# Recognizing a Charged Helical Surface on Ribosomal Protein uL29

A surface that mixes exposed aromatic rings with charges of both signs poses an awkward chemical problem. A partner must cover the nonpolar patches while compensating the neighboring polar groups for the water they lose. Bacterial uL29, a protein of the large ribosomal subunit, presents such a surface to the 79-residue helical minibinder examined here.

Target sequence: MDPKELRELSISELRDKHKEYKEELFNLRFQNAIGQLSNSGRIREVKKTIARILTIITEKEAGMERAEARR

Starting binder sequence: SKGKEKELLELLASDEILSVKTVNPTMLKVPIEQANDDIAASKAAVKKSKGDPRLHKRAKEDLAKYQRIKQLAEELLAQ

The two are predicted to dock like this:
């Protein structure tokens, strides 16, 4: 998913996406371990997407905390 | 090992990894590989959240969960 699209999601939606991608990554790794994975490049792409999701969650939580702390 | 297997499956389910129904050497290696990534990400989150007690606590809880997953999978693999 495009980073711009990910930034439009709520923290809750991002956590749901994170769980979805972690399940996909687990299944890809399993398929790879049993010699059944045809697209090994997908593992790298999913790992990159997970890293983006976690970064965006951190940014949103930091922005939220900054706004709340000023009140 | 039966208690360790149950705990591992419960932790994976809490992380929404629902495809694992039994443990075998191939299935144990995959949680270890994934836990290594999750541990690295959680350690970074612990470091980045030092100034925010709520986020810091959550990051440390996540780290502990992933470390436990790895420990259980490694112990089961070694038996």
């Amino acid at each position: 998913m495009d980073p711009k699209e990910l930034r439009e999601l709520s923290i809750s939606e991002l956590r749901d996406k994170h769980k979805e991608y972690k399940e996909e990554l687990f299944n890809l790794r399993f398929q790879n371990a049993i010699g059944q994975l045809s697209n090994s490049g997908r593992i790298r792409e999913v790992k990159k997407t997970i890293a983006r999701i976690l970064t965006i969650i951190t940014e949103k939580e930091a922005g939220m905390e900054r706004a709340e702390a000023r009140r | 090992s039966k208690g360790k297997e149950k705990e591992l499956l419960e932790l994976l389910a809490s992380d929404e990894i629902l495809s694992v129904k039994t443990v075998n050497p191939t299935m144990l290696k995959v949680p270890i590989e994934q836990a290594n990534d999750d541990i690295a990400a959680s350690k970074a989150a612990v470091k980045k959240s030092k100034g925010d007690p709520r986020l810091h606590k959550r990051a440390k809880e996540d780290l502990a969960k992933y470390q436990r997953i790895k420990q259980l999978a490694e112990e089961l693999l070694a038996q």

Structures and outcomes alike are computed rather than measured, with each change in binding reflecting how a prediction rates the mutant's interface. Every mutant is made from the running best, initially the starting design, and compared with it. All substitutions are in the binder.

## The helices and their polar contacts

D37R/L55H replaces Asp37, which forms a salt bridge from the binder's second helix to target Arg29, and Leu55, which rests against target Glu61 from the third. The calculation strongly disfavors this mutant and finds no reliable bound arrangement. Repulsion between the new arginine and target Arg29 is a plausible cause, although the histidine may contribute.

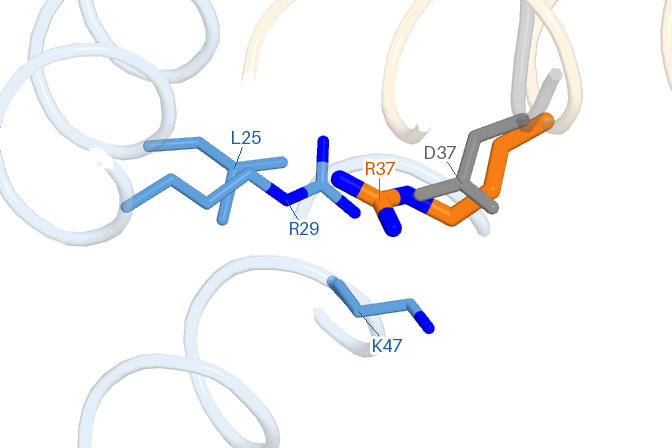
D37R is laid onto the earlier design's pose near target Leu25, Arg29 and Lys47, with the old side chain gray, the new one orange and target residues blue. Throughout, dashed lines are the polar contacts of just the one model drawn; the text goes by what most predictions agree on, which may be fewer bonds.

In M27E/R58K, the original Met27 of the second helix lies against target Phe26 and Phe30, while Arg58 of the third pairs with target Glu61 close to the like charge of target Arg15. The modelled interaction gets much weaker, and the binder's placement becomes uncertain. A carboxylate is probably a poor cover for aromatic rings, but its effect cannot be separated from that of the lysine.

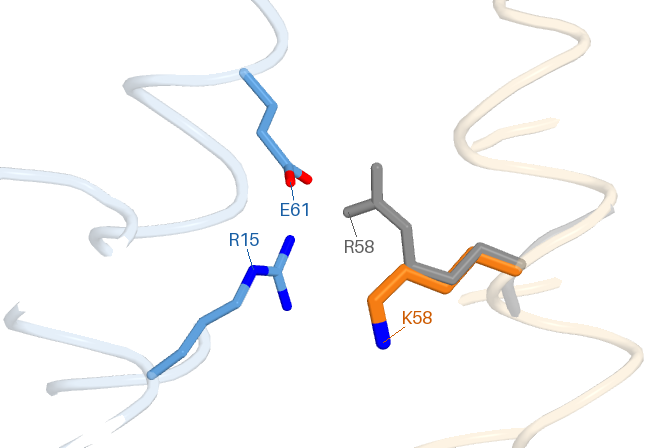
R58K is overlaid on the earlier pose beside target Arg15 and Glu61.

D15E/Q34K lengthens Asp15, the first helix's salt-bridge partner for target Lys22, and replaces Gln34 in the second helix. This glutamine hydrogen-bonds to the target backbone at Lys22 and Phe26 and to target Arg29, while lying against target Leu25 and Phe26. The mutant comes out far behind in the prediction, without a dependable pose. An amide both donates and accepts hydrogen bonds, whereas lysine only donates, which may account for part of the loss.

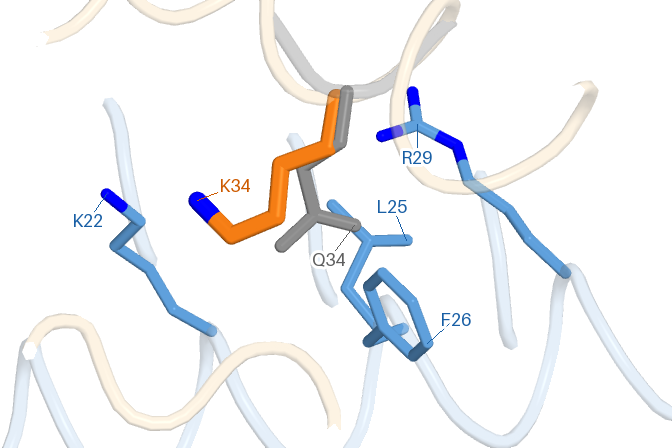
Q34K is superimposed on the earlier pose among target Lys22, Leu25, Phe26 and Arg29.

## The loop after the first helix

I17M/L55I exchanges nonpolar residues at two sites: loop residue Ile17, which touches target Glu23 and Phe26, and Leu55, beside target Glu61. The prediction is essentially level, so the starting design remains the running best. Met17 only grazes target Glu23, and Ile55 keeps the contact with target Glu61. The contacts do not explain why the reduced packing carries no net cost.

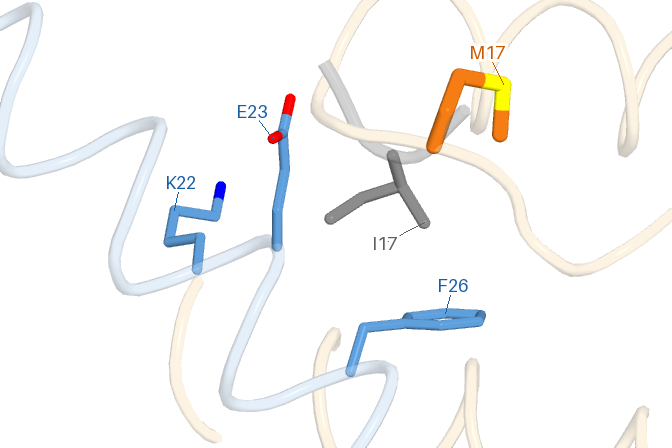
I17M is shown with target Lys22, Glu23 and Phe26.

L18K puts a positive charge on the next loop residue, where leucine makes only glancing contact with target Glu23. The modelled interaction becomes far weaker, and no trustworthy complex emerges. So marginal an original contact offers no clear explanation, especially as lysine would seem to complement glutamate.

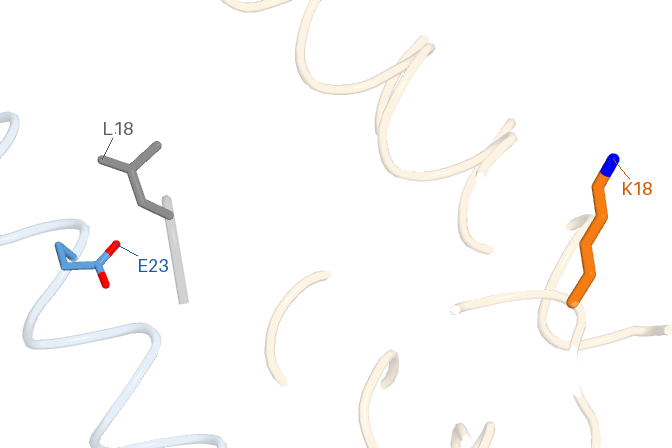
L18K is laid onto the earlier pose next to target Glu23.

E16G removes the side chain of loop residue Glu16, which lies along target Lys19 and forms a salt bridge with it. This mutant is favored by the calculation and becomes the running best. Gly16 merely brushes target Lys19 and Glu23, but binder Asp15 now nestles against target Lys22. Glycine permits backbone angles that other residues resist, so a better-seated loop may outweigh the lost ion pair.

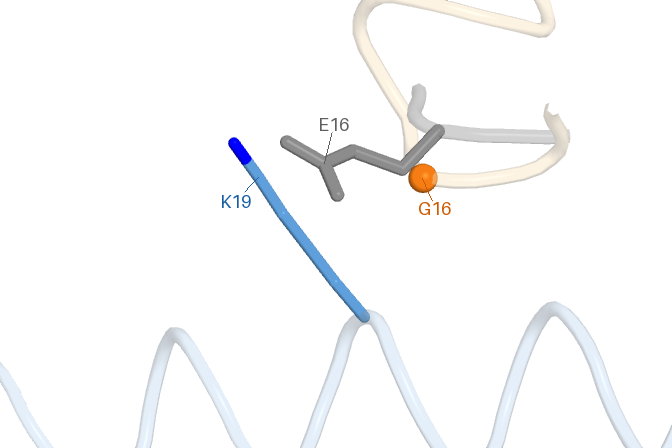
E16G is shown beside target Lys19.

With Gly16 in place, I17V trims a carbon from Ile17, which in this design leans on target Phe26. The mutant comes out behind. Valine still reaches the ring, and binder Gln34 gains contact with target Arg29, but Asp15 loses its close fit against target Lys22 and the backbone of Leu18 loses a hydrogen bond to target Glu23. The smaller side chain may let the loop shift.

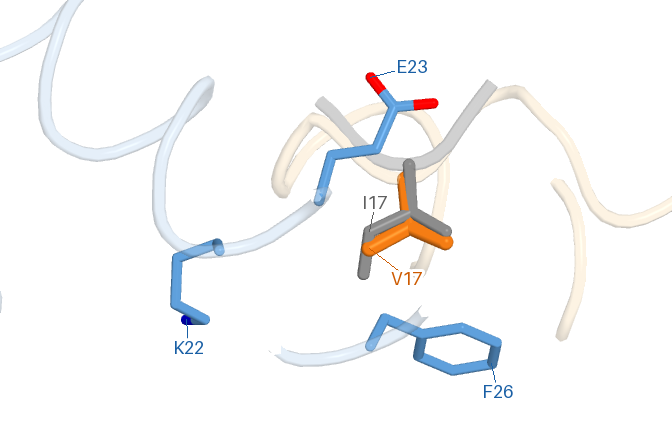
I17V appears with target Lys22, Glu23 and Phe26.

## Around target Lys22, Phe26 and Arg29

E33Y replaces Glu33 of the second helix, which both lies against target Arg29 and pairs with its charge. The modelled interaction gets weaker. Tyrosine scarcely reaches the arginine, so although aromatic rings can stack on guanidinium groups, this one apparently supplies little in place of the salt bridge.

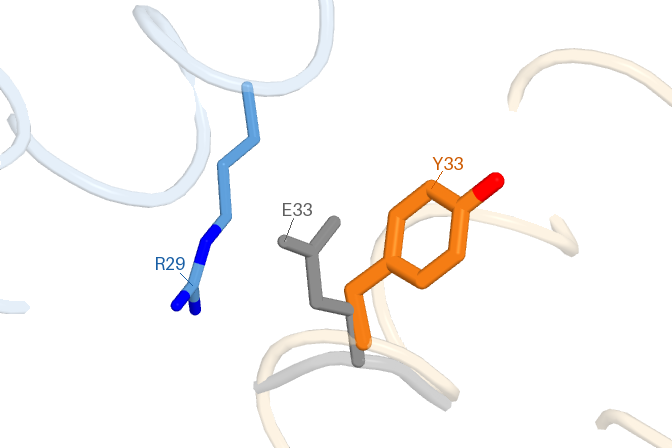
E33Y is shown next to target Arg29.

One helical turn along, D37S changes Asp37, the other acidic partner of target Arg29. The calculation disfavors it heavily. Serine still hydrogen-bonds to the arginine, while the distant binder residue Asp52 loses its packing against target Glu65. This single substitution suggests that a short, neutral hydrogen-bonding group cannot stand in for the carboxylate.

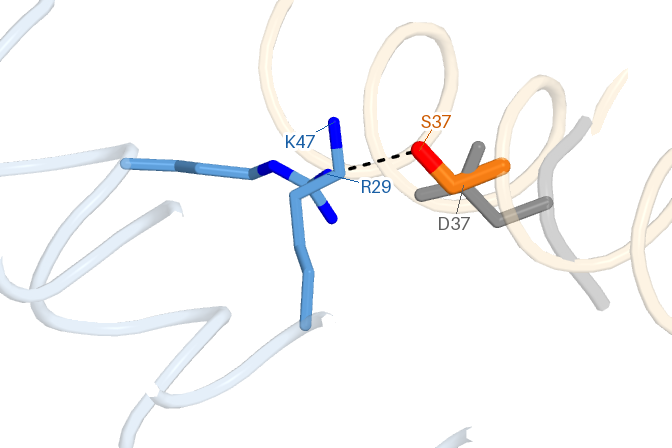
D37S is shown with target Arg29 and Lys47.

Q34Y puts an aromatic ring where Gln34 fits against target Leu25 and Phe26 and bonds to the target's backbone and Arg29. The mutant falls far behind in the prediction, with no well-defined binding geometry. Tyrosine is probably too bulky and rigid to reproduce the amide's hydrogen bonds.

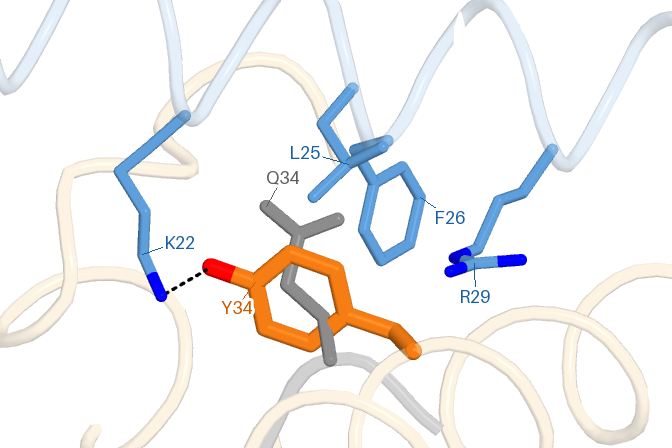
Q34Y appears among target Lys22, Leu25, Phe26 and Arg29.

V30Y/D37W enlarges two residues of the second helix: Val30, which sits among target Phe26, Arg29 and Phe30, and Asp37, paired with target Arg29. The modelled interaction is much weaker, and the binder cannot be placed reliably. Given the result with serine, losing the carboxylate could be enough, so the cost of crowding at binder position 30 remains unknown.

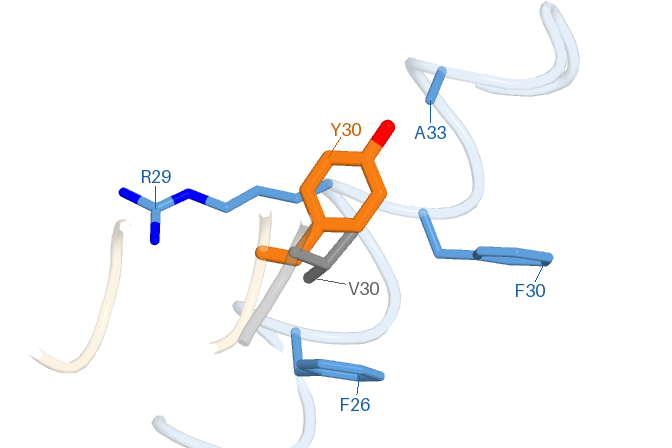
V30Y is shown with target Phe26, Arg29, Phe30 and Ala33.

D15N/R54N neutralizes Asp15, which rests on target Lys22 in a salt bridge, and Arg54 of the third helix, which only skims target Met64. This pair is strongly disfavored by the calculation. Asn15 hardly meets the lysine, and Asn54 has no persistent partner. Binder Ile17 gains contact with target Glu23, but Leu18 loses its backbone bond to that glutamate and Asp52 its packing against target Glu65. The missing salt bridge is the likeliest cause, though it is not tested alone.

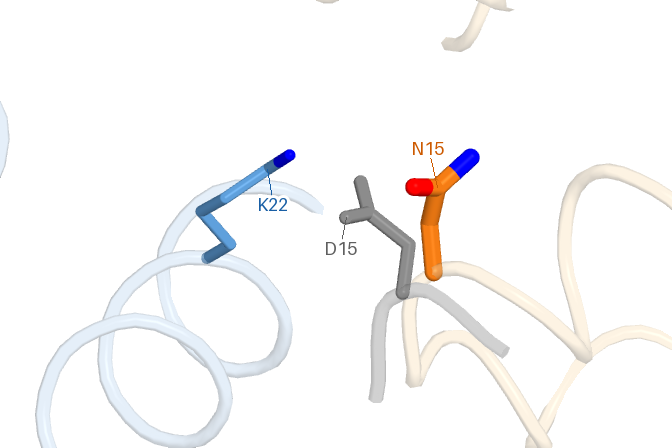
D15N is shown beside target Lys22.

V30E/Q34I makes Val30 acidic beside target Phe26, Arg29 and Phe30, and trades the backbone-binding amide of Gln34 for a branched hydrocarbon. The mutant comes out far behind, and no credible pose is predicted. Either a charge against the rings or the loss of hydrogen bonds could be responsible.

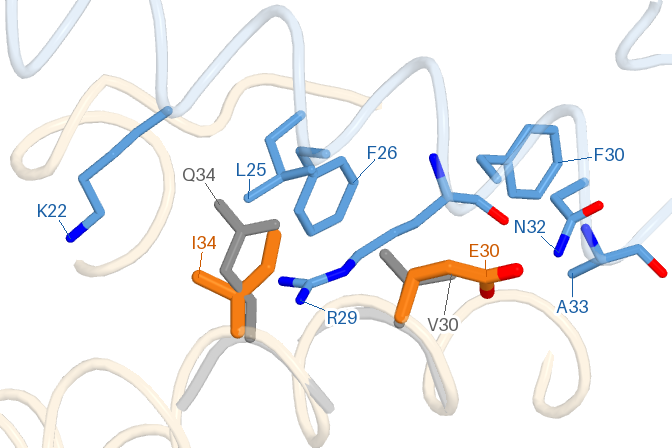
V30E/Q34I is overlaid on the earlier pose near target residues including Lys22, Leu25, Phe26, Arg29 and Phe30.

Q34V changes only the glutamine, with its bonds to the target's backbone and Arg29 and its fit against target Leu25 and Phe26. The modelled interaction weakens greatly. Valine retains only the contact with target Phe26, and binder Leu18 and Asp52 again lose their respective holds on target Glu23 and Glu65. Together with the lysine, tyrosine and isoleucine mutants, this suggests that the site needs both glutamine's reach and its amide.

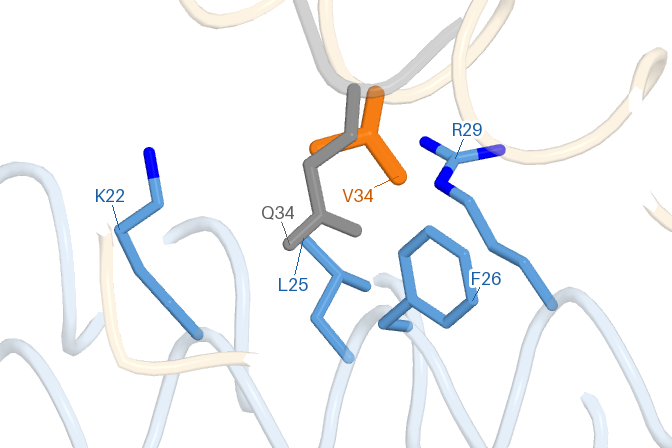
Q34V is shown among target Lys22, Leu25, Phe26 and Arg29.

## The loops and the target's C-terminal helix

L18K/D52Q alters two loops. The backbone of Leu18 hydrogen-bonds to target Glu23, while Asp52, just before the third helix, sits against the like charge of target Glu65. The mutant comes out ahead in the prediction, and both substitutions join E16G in the running best. Lys18 keeps the backbone bond, and Gln52 contacts target Ala62 and Glu65. Binder Gln34 settles against target Lys22 and Arg29, and the Arg54 backbone bonds to target Glu65, although Asp15 fits less closely on target Lys22.

Relief of repulsion at binder position 52 is a reasonable inference. However, L18K was strongly disfavored in the starting design, and these mutants cannot tell whether Gly16 or Gln52 makes it acceptable here.

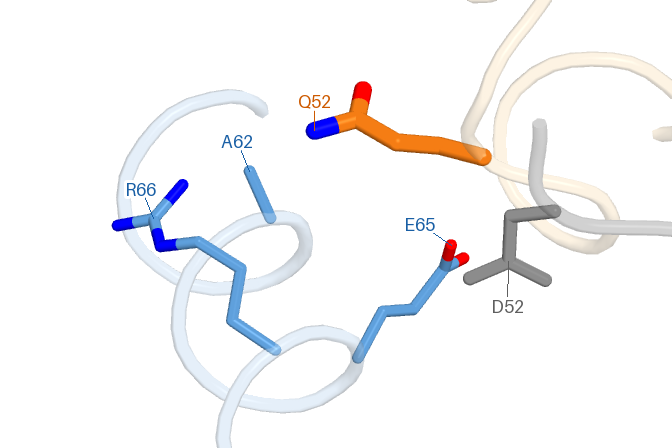
D52Q is shown with target Ala62, Glu65 and Arg66.

I17A/Q52K shortens Ile17, now touching target Glu23 and Phe26, and places a positive charge where Gln52 meets target Ala62 and Glu65. The calculation disfavors the combination. Ala17 keeps only the contact with target Phe26, and Lys52 only that with target Ala62, forming no salt bridge. Binder Lys18 and Ser19 lose their backbone bonds to target Glu23, and Ser19 also releases target Asn27. As with valine, a smaller residue at position 17 may unsettle the loop, though the lysine could share the cost.

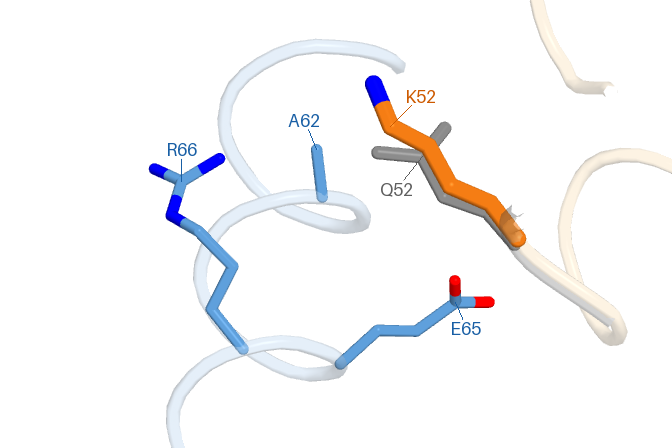
Q52K appears beside target Ala62, Glu65 and Arg66.

I17L/L55E replaces Ile17, against target Glu23 and Phe26, with its isomer. It also puts an acid in place of Leu55, which contacts target Thr58, Glu61 and Ala62 and bonds through its backbone to target Glu65. The modelled interaction gets weaker. Leu17 preserves the packing and Gln52 gains a bond to the backbone of target Glu61, but the loop's backbone bonds to target Glu23 disappear, as does binder Leu12's contact with target Phe26. Glu55 lies close to target Glu61 and Glu65, so repulsion probably contributes.

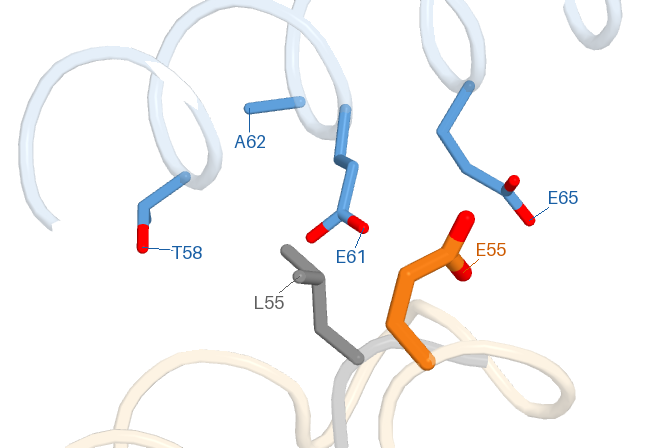
L55E is shown with target Thr58, Glu61, Ala62 and Glu65.

P31A/Q52L replaces Pro31, which touches target Phe26 from the second helix, and Gln52, against target Ala62 and Glu65. The modelled interaction gets stronger, making this mutant the running best. Ala31 keeps the ring contact, and Leu52 spans target Ala62, Glu65 and Arg66. Binder Thr26 and Met27 gain contacts with target Phe30 and Phe26 respectively, and Arg58 pairs with target Glu61. In exchange, packing is lost between Leu12 and target Phe26, Gln34 and target Arg29, and Leu55 and target Thr58. Alanine may regularize the helix, and leucine may suit the hydrocarbon stems of the charged target residues, but neither effect is isolated.

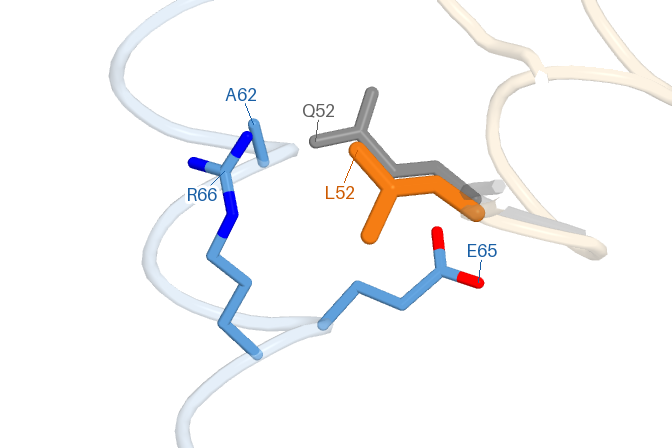
Q52L is shown against target Ala62, Glu65 and Arg66.

## The interface as a whole

The best design overall carries E16G/L18K/P31A/D52L. It comes out far ahead of the starting design, with a confidently predicted interface.

Final binder sequence: SKGKEKELLELLASDGIKSVKTVNPTMLKVAIEQANDDIAASKAAVKKSKGLPRLHKRAKEDLAKYQRIKQLAEELLAQ

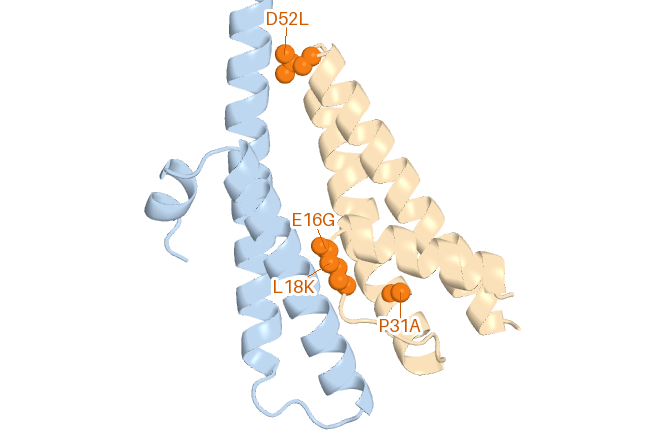
The whole final complex is shown with the target pale blue, the binder pale orange and the side chains that differ from the start as orange spheres.

The predictions favor a binder that surrounds target Phe26 with nonpolar groups and answers the nearby positive charges with carboxylates. Binder Ile17, Val20, Met27, Val30 and Ala31 cover the ring, while Gln34 reaches the target backbone with its amide. Asp15 and Asp38 pair with target Lys22, and Glu33 and Asp37 with target Arg29, with Asp37 also reaching target Lys47. Single substitutions make the strongest case for keeping Gln34 and Asp37.

At the edges, the predictions favor glycine at binder position 16, a sizeable nonpolar residue at 17, and a loop backbone positioned to bond with target Glu23. Uncharged side chains at binder positions 52 and 55, both leucine in the best design, suit the surface around target Ala62. The calculations argue against replacing Gln34, shrinking Ile17 or neutralizing the partners of target Arg29. On the less certain evidence of paired substitutions, they also disfavor neutralizing Asp15 and placing acids against the target's aromatic rings or beside its Glu61 and Glu65.